# Substitutions in a minibinder against a cupin 2 domain-containing protein

The target is a bacterial cupin 2 domain-containing protein.

Target sequence: MRIGHLLEHAGNSEGESFQALVDRPGVRVERIVSSGMCPSPAGFWYEQAEAEWVMVVSGEARLRFQDGERVVHLRPGEWVDIAPGEKHRVDWTLPEGVTVWLAVFYA

Starting binder, 70 residues: SKEEAKKELKYFGRFLYRQYKREKGNPDISYKEFLKFILEKPEEIGENVKEIFGDEENKKLFMEVVKEVQ

Predicted starting complex, target first:
Amino acid sequence: MRIGHLLEHAGNSEGESFQALVDRPGVRVERIVSSGMCPSPAGFWYEQAEAEWVMVVSGEARLRFQDGERVVHLRPGEWVDIAPGEKHRVDWTLPEGVTVWLAVFYA
Amino acid sequence: SKEEAKKELKYFGRFLYRQYKREKGNPDISYKEFLKFILEKPEEIGENVKEIFGDEENKKLFMEVVKEVQ
């Protein structure tokens, strides 16, 4: 049995950091920490083979989806379910403090 | 400006290195070695990287970025 807290030790690195919480066939669970403003680089779009369900636990973020140029703003407790191959990027994360995300990648 | 573009490529390089370590289970590759790998085989990292480094101006600026590391 392992226990933890998503918000503990969240403020200790520059940029984004990733912590695998679960890594099993068909499912991966990660904590993602964005320290201050961490947009995706210019011209970069995520395009993933897995589906991704992602929630903001603390902080705030905006995601941009290439198809339709839709913007999704996520506050604590808000989530989005991203389909396989759906191109998206991080436009913005809360500049003051950290944004903690819980991401579930699944087939 | 060229200065802004170079700053963006530095940010991109750091971003890609973090993604690479995330995906490969934190491999034993230095930041400078990784940047050289991007210049040599950008397609191995991804299609976005191939497109961005397909531009000769970006390649030249990124070579400068690599020289400044360590």
């Amino acid at each position: 049995m392992r226990i933890g807290h998503l918000l503990e030790h969240a403020g200790n690195s520059e940029g984004e950091s990733f912590q695998a919480l679960v890594d099993r066939p068909g499912v991966r669970v990660e904590r993602i920490v964005s320290s201050g403003m961490c947009p995706s680089p210019a011209g970069f779009w995520y395009e993933q083979a897995e589906a991704e369900w992602v929630m903001v636990v603390s902080g705030e973020a905006r995601l941009r989806f290439q198809d339709g140029e839709r913007v999704v703003h996520l506050r604590p407790g808000e989530w989005v379910d991203i389909a396989p191959g759906e191109k998206h990027r991080v436009d913005w994360t809360l500049p003051e403090g950290v944004t903690v995300w819980l991401a579930v990648f699944y087939a | 400006s060229k200065e802004e573009a170079k700053k963006e490529l530095k940010y991109f390089g750091r971003f890609l290195y973090r993604q690479y370590k995330r995906e490969k289970g934190n491999p034993d590759i230095s930041y400078k070695e990784f940047l050289k790998f991007i210049l040599e085989k950008p397609e191995e990292i991804g299609e976005n990287v191939k497109e961005i480094f397909g531009d000769e101006e970006n390649k030249k600026l990124f070579m400068e970025v690599v020289k400044e590391v360590q």

All structures here are predictions, and every outcome is computed from them rather than measured.

## F12R/F37L/E47K/N48Q

Binder Phe12, in helix 1, rests against target Pro41 and Phe44. Binder Asn48, in helix 3, touches target Phe44 and hydrogen-bonds to the Trp45 backbone, while binder Phe37 and Glu47 make no lasting contact.

The mutant underperforms in silico. Gln48 preserves the contacts of Asn48, but Arg12 reaches only target Pro41. Binder Tyr11 loses target Pro41 and binder Phe15 loses target Tyr46, although binder Ile52 gains target Phe44. A charged chain probably covers this nonpolar patch less well than a ring.

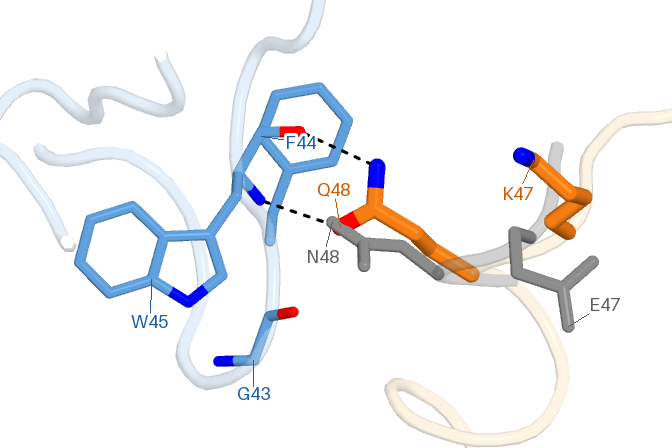
N48Q and E47K near target Gly43, Phe44 and Trp45, with old side chains gray, new ones orange and target residues blue. Here and below, any dashes link polar atoms that lie close in one sampled model; some don't hold up in repeat predictions, and the text doesn't count them.

## Y11L/F15Y/Q19E/N48V

Binder Tyr11 lies against target Pro39 and Pro41 and hydrogen-bonds to the Pro39 backbone. Binder Phe15 contacts target Pro41, Phe44 and Tyr46, and binder Gln19 grazes target Glu16, Phe18 and Tyr46. Binder Asn48 bonds to the target's Trp45 backbone.

The predicted effect is strongly negative, and the binder cannot be placed reliably. Leucine and valine lack hydrogen-bonding side chains, and Glu19 could be repelled by target Glu16, but these possibilities cannot be separated.

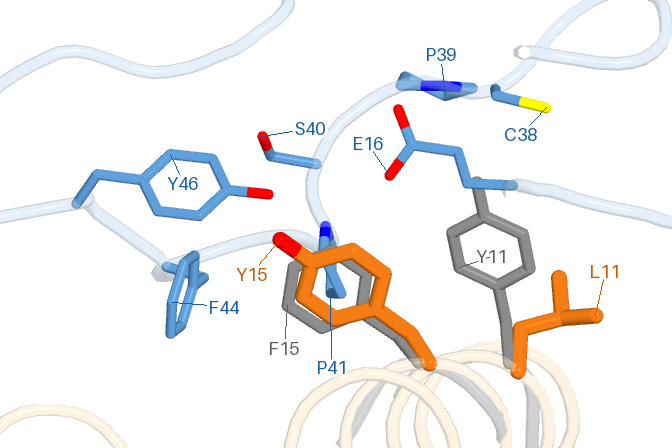
Y11L and F15Y, overlaid on the parent's pose, near target Pro39, Pro41, Phe44 and Tyr46.

## F15L/R18V

Binder Phe15 sits among target Pro41, Phe44 and Tyr46, and binder Arg18 hydrogen-bonds to the backbone of target Glu14.

The pair is expected to reduce affinity sharply, and no dependable docking emerges. Leucine lacks the broad face of a ring, while valine cannot donate a side-chain hydrogen bond and is less suited to a helix. Either could contribute.

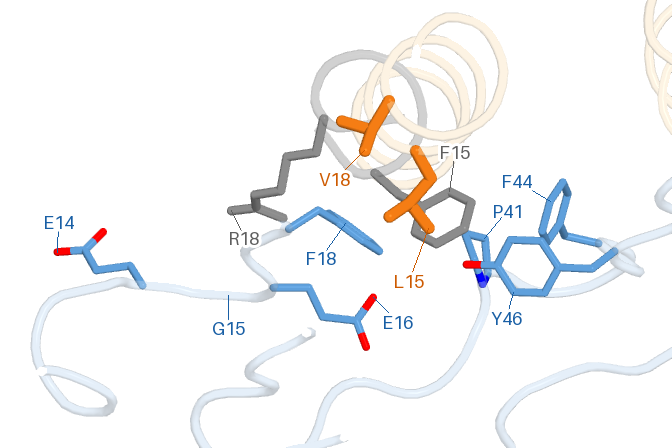
F15L and R18V with target Glu14, Glu16, Pro41, Phe44 and Tyr46.

## E8D/F15Y

Binder Glu8 only brushes target Ala42, whereas binder Phe15 meets the rings of target Pro41, Phe44 and Tyr46.

Though conservative, these substitutions are computed to be highly unfavorable, leaving the binding mode unresolved. The hydroxyl of Tyr15 may fit poorly among those rings, though aspartate could also weaken helix 1.

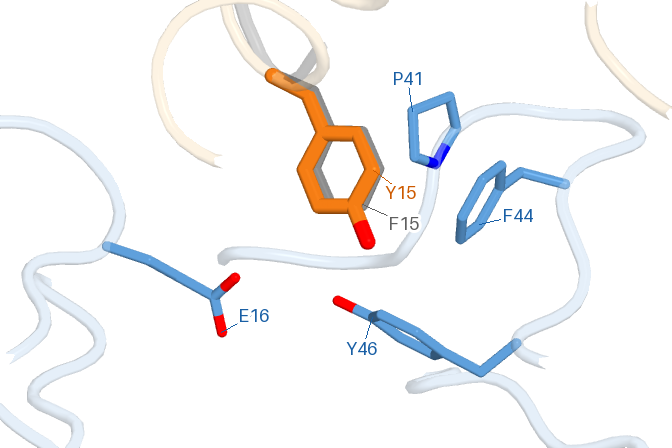
F15Y, superimposed on the parent's pose, among target Glu16, Pro41, Phe44 and Tyr46.

## N48T/I52V

In binder helix 3, Asn48 contacts target Phe44 and the Trp45 backbone, and Ile52 touches target Gly43.

The mutant outperforms in silico and becomes the parent sequence. Thr48 now touches target Gly43 without the bond to Trp45, and Val52 has no persistent contact. These contacts do not explain the gain, but they suggest that the bond is dispensable.

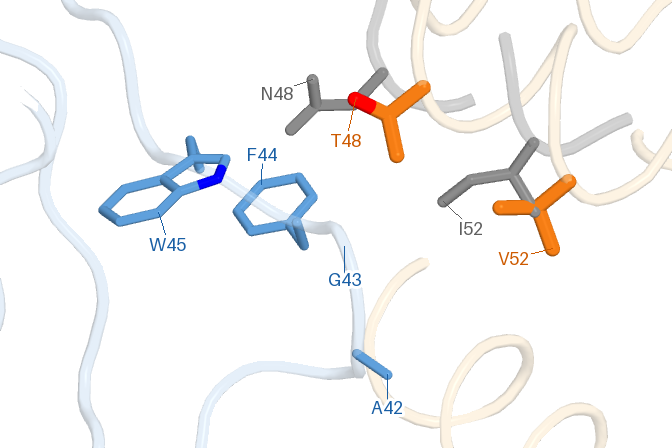
N48T and I52V beside target Gly43, Phe44 and Trp45.

## F12Y/G25K/P27V/T48Q

Binder Phe12 covers target Pro41 and Phe44, and binder Thr48 touches target Gly43. Gly25 and Pro27, in the binder loop after helix 1, have no regular target partner.

This set is expected to enhance affinity, and all four substitutions pass into the parent sequence. Tyr12 keeps the contacts of phenylalanine, Lys25 forms a salt bridge with target Asp23, and Val27 stays off the interface. Gln48 restores contact with target Phe44 and the hydrogen bond to the Trp45 backbone. The added polar interactions plausibly help, although no substitution can be credited alone.

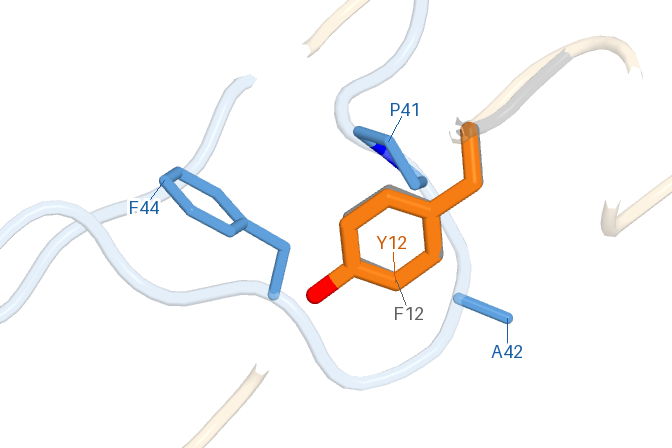
F12Y next to target Pro41, Ala42 and Phe44.

## I38L/K67E

Neither binder Ile38, in helix 2, nor Lys67, in helix 4, steadily engages the target.

The predicted effect is neutral, and the parent sequence is retained. The new residues also stay clear of the interface, which likely explains why even a charge reversal matters little.

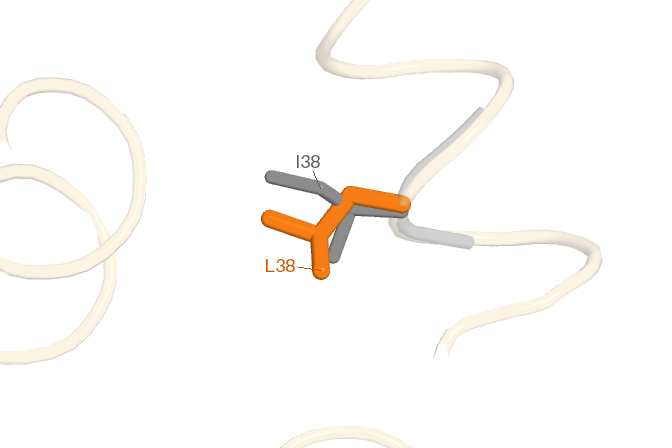
I38L, with no target residue near enough to draw.

## Y12L/R22W

Binder Tyr12 lies on target Pro41 and Phe44. Binder Arg22 rests against target Phe18 and Glu30 and forms a salt bridge with the latter, despite the nearby positive charge of target Arg28.

The mutant underperforms by a wide margin in silico, with no trustworthy placement. Tryptophan cannot form the salt bridge and leucine removes an aromatic face, so both ends of the contact along helix 1 may suffer.

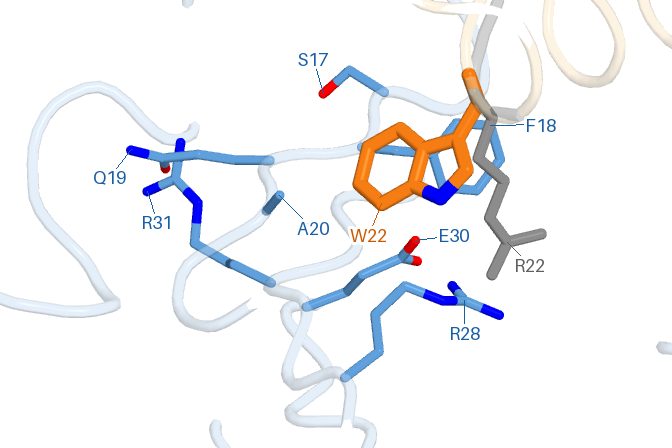
R22W, overlaid on the parent's pose, near target Phe18, Arg28 and Glu30.

## E23K/E68N

Binder Glu23, in helix 1, and Glu68, in helix 4, have no stable target contacts.

Predicted affinity is essentially unchanged, so the parent sequence stands. Lys23 and Asn68 find no partners either, suggesting that charge at these positions matters little.

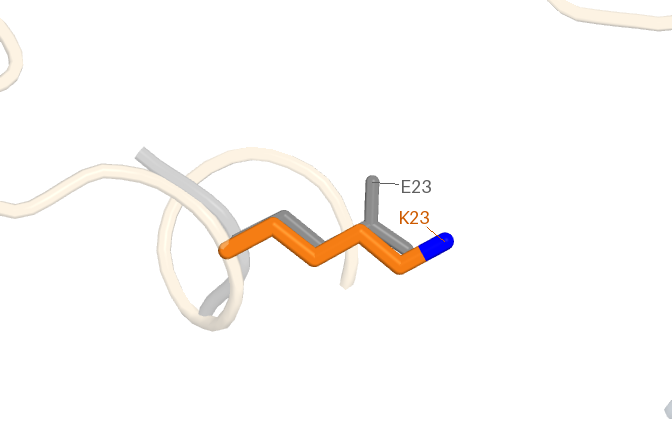
E23K, with no target residue within drawing range.

## Y12F/R18N/Q19R/R22Y

In the parent sequence, Tyr12 contacts target Pro41 and Phe44, and Arg18 hydrogen-bonds to the backbones of target Glu14 and Glu16. Binder Gln19 bonds to target Tyr46, and binder Arg22 pairs with target Glu30.

The combination is computed to be unfavorable. Phe12 and Asn18 preserve their predecessors' contacts, and Arg19 keeps its hydrogen bond while resting against target Phe18 and Tyr46. Tyr22 spreads across target Phe18, Gln19, Ala20 and Glu30, trading the salt bridge for a hydrogen bond. Binder Arg14 also gains a salt bridge to target Glu14. The lost charge pair at position 22 may outweigh these additions, but the contacts give no clear answer.

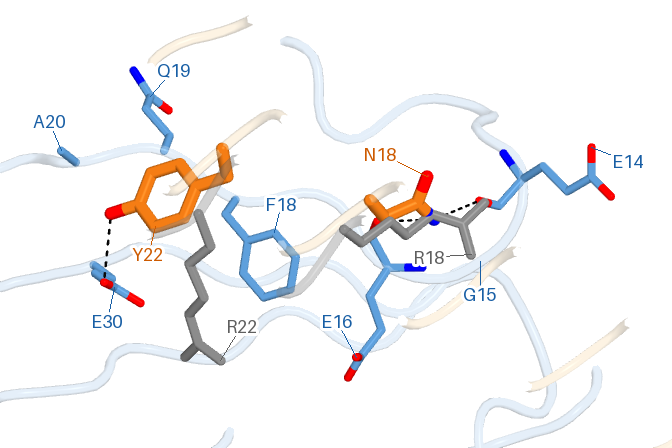
R22Y and R18N with target Glu14, Glu16, Phe18, Ala20 and Glu30.

## R18Y/Q19F

Binder Arg18 hydrogen-bonds to the target backbone at Glu14 and Glu16, and binder Gln19 to target Tyr46.

A large reduction in affinity is expected. Tyr18 only skims target Glu16 and Phe18, Phe19 touches target Tyr46 without a hydrogen bond, and binder Arg22 loses its packing against target Glu30. Rings appear to be poor replacements for polar groups along this stretch.

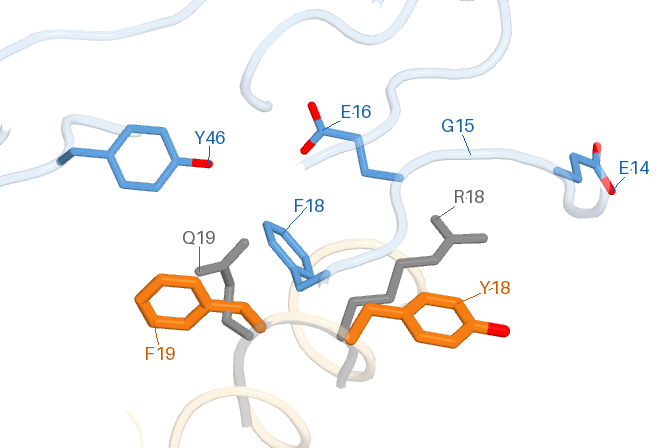
R18Y and Q19F near target Glu14, Glu16, Phe18 and Tyr46.

## Y11K/F15I

One helical turn apart, binder Tyr11 and Phe15 share target Pro41. Tyr11 also engages target Pro39, while Phe15 reaches target Phe44 and Tyr46.

The predicted effect is severely negative, and the binder's position becomes uncertain. Aromatic faces stack well against proline, and neither flexible lysine nor branched isoleucine is likely to reproduce that fit.

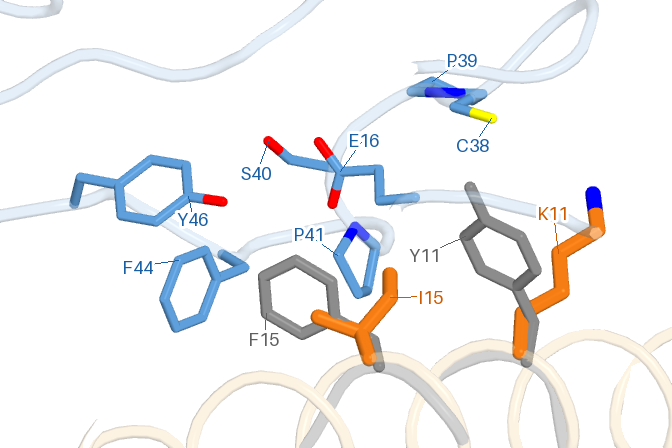
F15I and Y11K, superimposed on the parent's pose, near target Pro39, Pro41, Phe44 and Tyr46.

## Y11E/Y12F/R18P/K25I

Binder Tyr11 and Tyr12 cover the target loop at Pro39, Pro41 and Phe44. Binder Arg18 bonds to the target's Glu14 and Glu16 backbones, and binder Lys25 pairs with target Asp23.

This mutant is computed to be very unfavorable. Phe12 holds its contacts, but Glu11 and Ile25 disengage, and Pro18 touches only target Phe18. Binder Gln19 gains target Phe18, while binder Arg22 loses packing against target Glu30. The missing polar bonds are a likely cause, and proline may also distort helix 1.

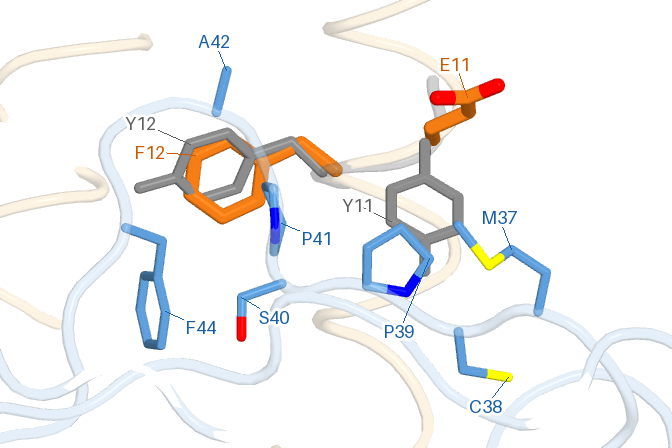
Y12F and Y11E beside target Pro39, Pro41 and Phe44.

## Y11L/Y12F/K25G/V27P

Binder Tyr11 engages target Pro39 and Pro41, and binder Tyr12 contacts target Pro41 and Phe44. Binder Lys25 pairs with target Asp23, while binder Val27 has no partner. The last three substitutions restore starting residues.

In silico, the mutant underperforms badly. Phe12 keeps its contacts, but Leu11, Gly25 and Pro27 make no lasting ones, and binder Arg22 again loses packing against target Glu30. Leucine's detachment suggests that hydrophobicity alone is insufficient at position 11, though the lost Asp23 salt bridge may share the blame.

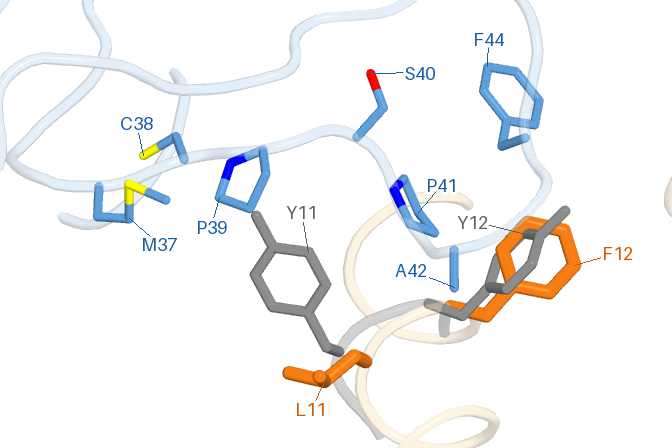
Y12F and Y11L against target Pro39, Pro41 and Phe44.

## E8R/Y11R/F15Y/Q48M

Binder Glu8 grazes target Ala42, and binder Tyr11 and Phe15 flank target Pro41. Binder Gln48 touches target Phe44 and bonds to the Trp45 backbone.

These substitutions are expected to reduce affinity greatly, and no credible complex is obtained. Disturbing both aromatic positions is a plausible cause, and methionine also lacks glutamine's hydrogen-bonding amide.

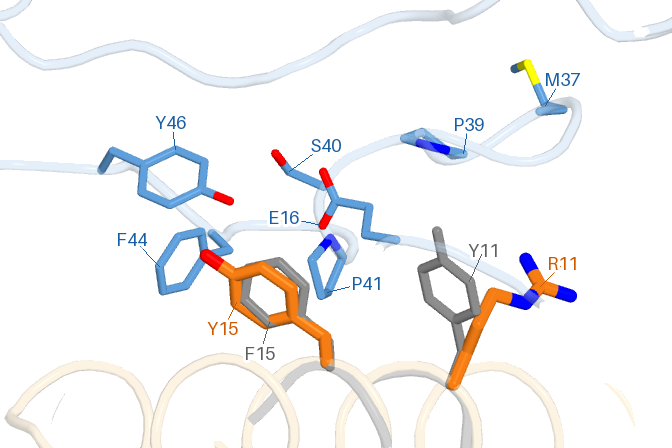
Y11R and F15Y, overlaid on the parent's pose, near target Pro39, Pro41, Phe44 and Tyr46.

## Y12L/F15Y/R18L/Q48K

Binder Tyr12 and Phe15 both contact target Pro41 and Phe44, with Phe15 also reaching target Tyr46. Binder Arg18 bonds to the target backbone at Glu14 and Glu16, and binder Gln48 at Trp45.

The predicted effect is markedly negative. Leu12 retains both partners, but Tyr15 loses target Phe44. Leu18 touches target Glu16 and Lys48 touches target Gly43 and Phe44, neither keeping its backbone bonding. Binder Val49 gains target Phe44, while binder Arg22 loses packing against target Glu30. The new nonpolar contacts seem unable to offset the lost hydrogen bonds and the altered fit at position 15.

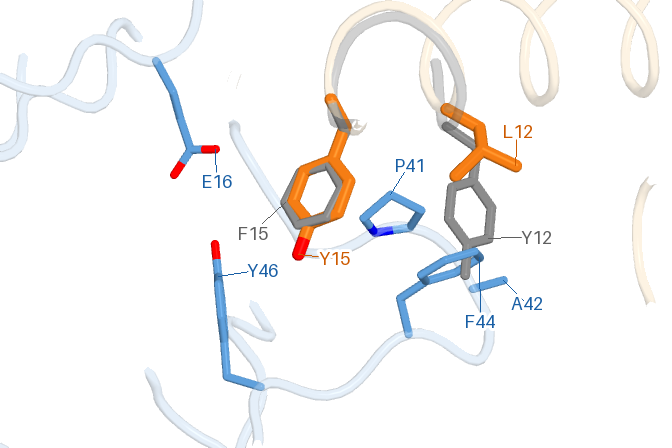
F15Y and Y12L among target Pro41, Phe44 and Tyr46.

## The resulting design

The best design is the F12Y/G25K/P27V/T48Q mutant, which differs from the start by F12Y/G25K/P27V/N48Q/I52V. It far outperforms the starting binder in silico, and its interface is predicted with confidence.

Final sequence: SKEEAKKELKYYGRFLYRQYKREKKNVDISYKEFLKFILEKPEEIGEQVKEVFGDEENKKLFMEVVKEVQ

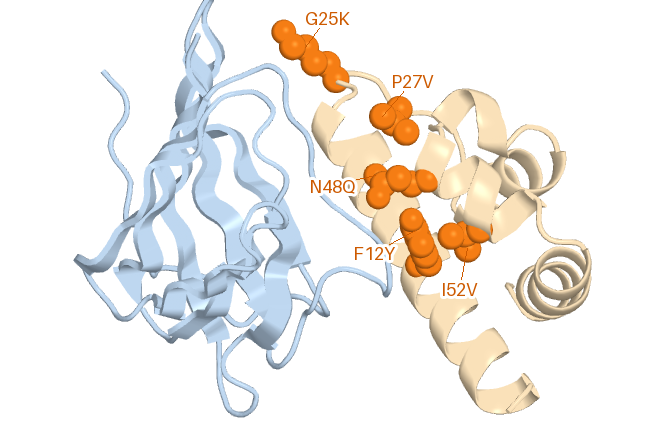
The final complex, with the target pale blue, the binder pale orange and side chains that differ from the start as orange spheres.

## What the predictions favor

The predictions favor aromatic residues on binder helix 1 covering the target loop at Pro39, Pro41, Phe44 and Tyr46. Tyr11 supplies both a ring and a backbone hydrogen bond, and position 15 is best left as phenylalanine. Every mutant altering either is computed to be far worse, even with tyrosine at 15, although none changes them alone. At position 12, tyrosine and phenylalanine make the same contacts.

Around this patch, polar side chains are favored: binder Arg18 for the target's Glu14 and Glu16 backbones, and binder Gln19 for target Tyr46. Positive charges at binder positions 22 and 25 complement target Glu30 and Asp23. Binder Gln48 reaches target Phe44 and the Trp45 backbone, though threonine also appears there in an improved mutant.

The changes to avoid are charged or aliphatic replacements for the aromatic cluster, and hydrophobic or aromatic replacements for the polar residues of helix 1, even when they add contacts. Binder positions 23, 38, 67 and 68 tolerate the substitutions tried, with no predicted benefit.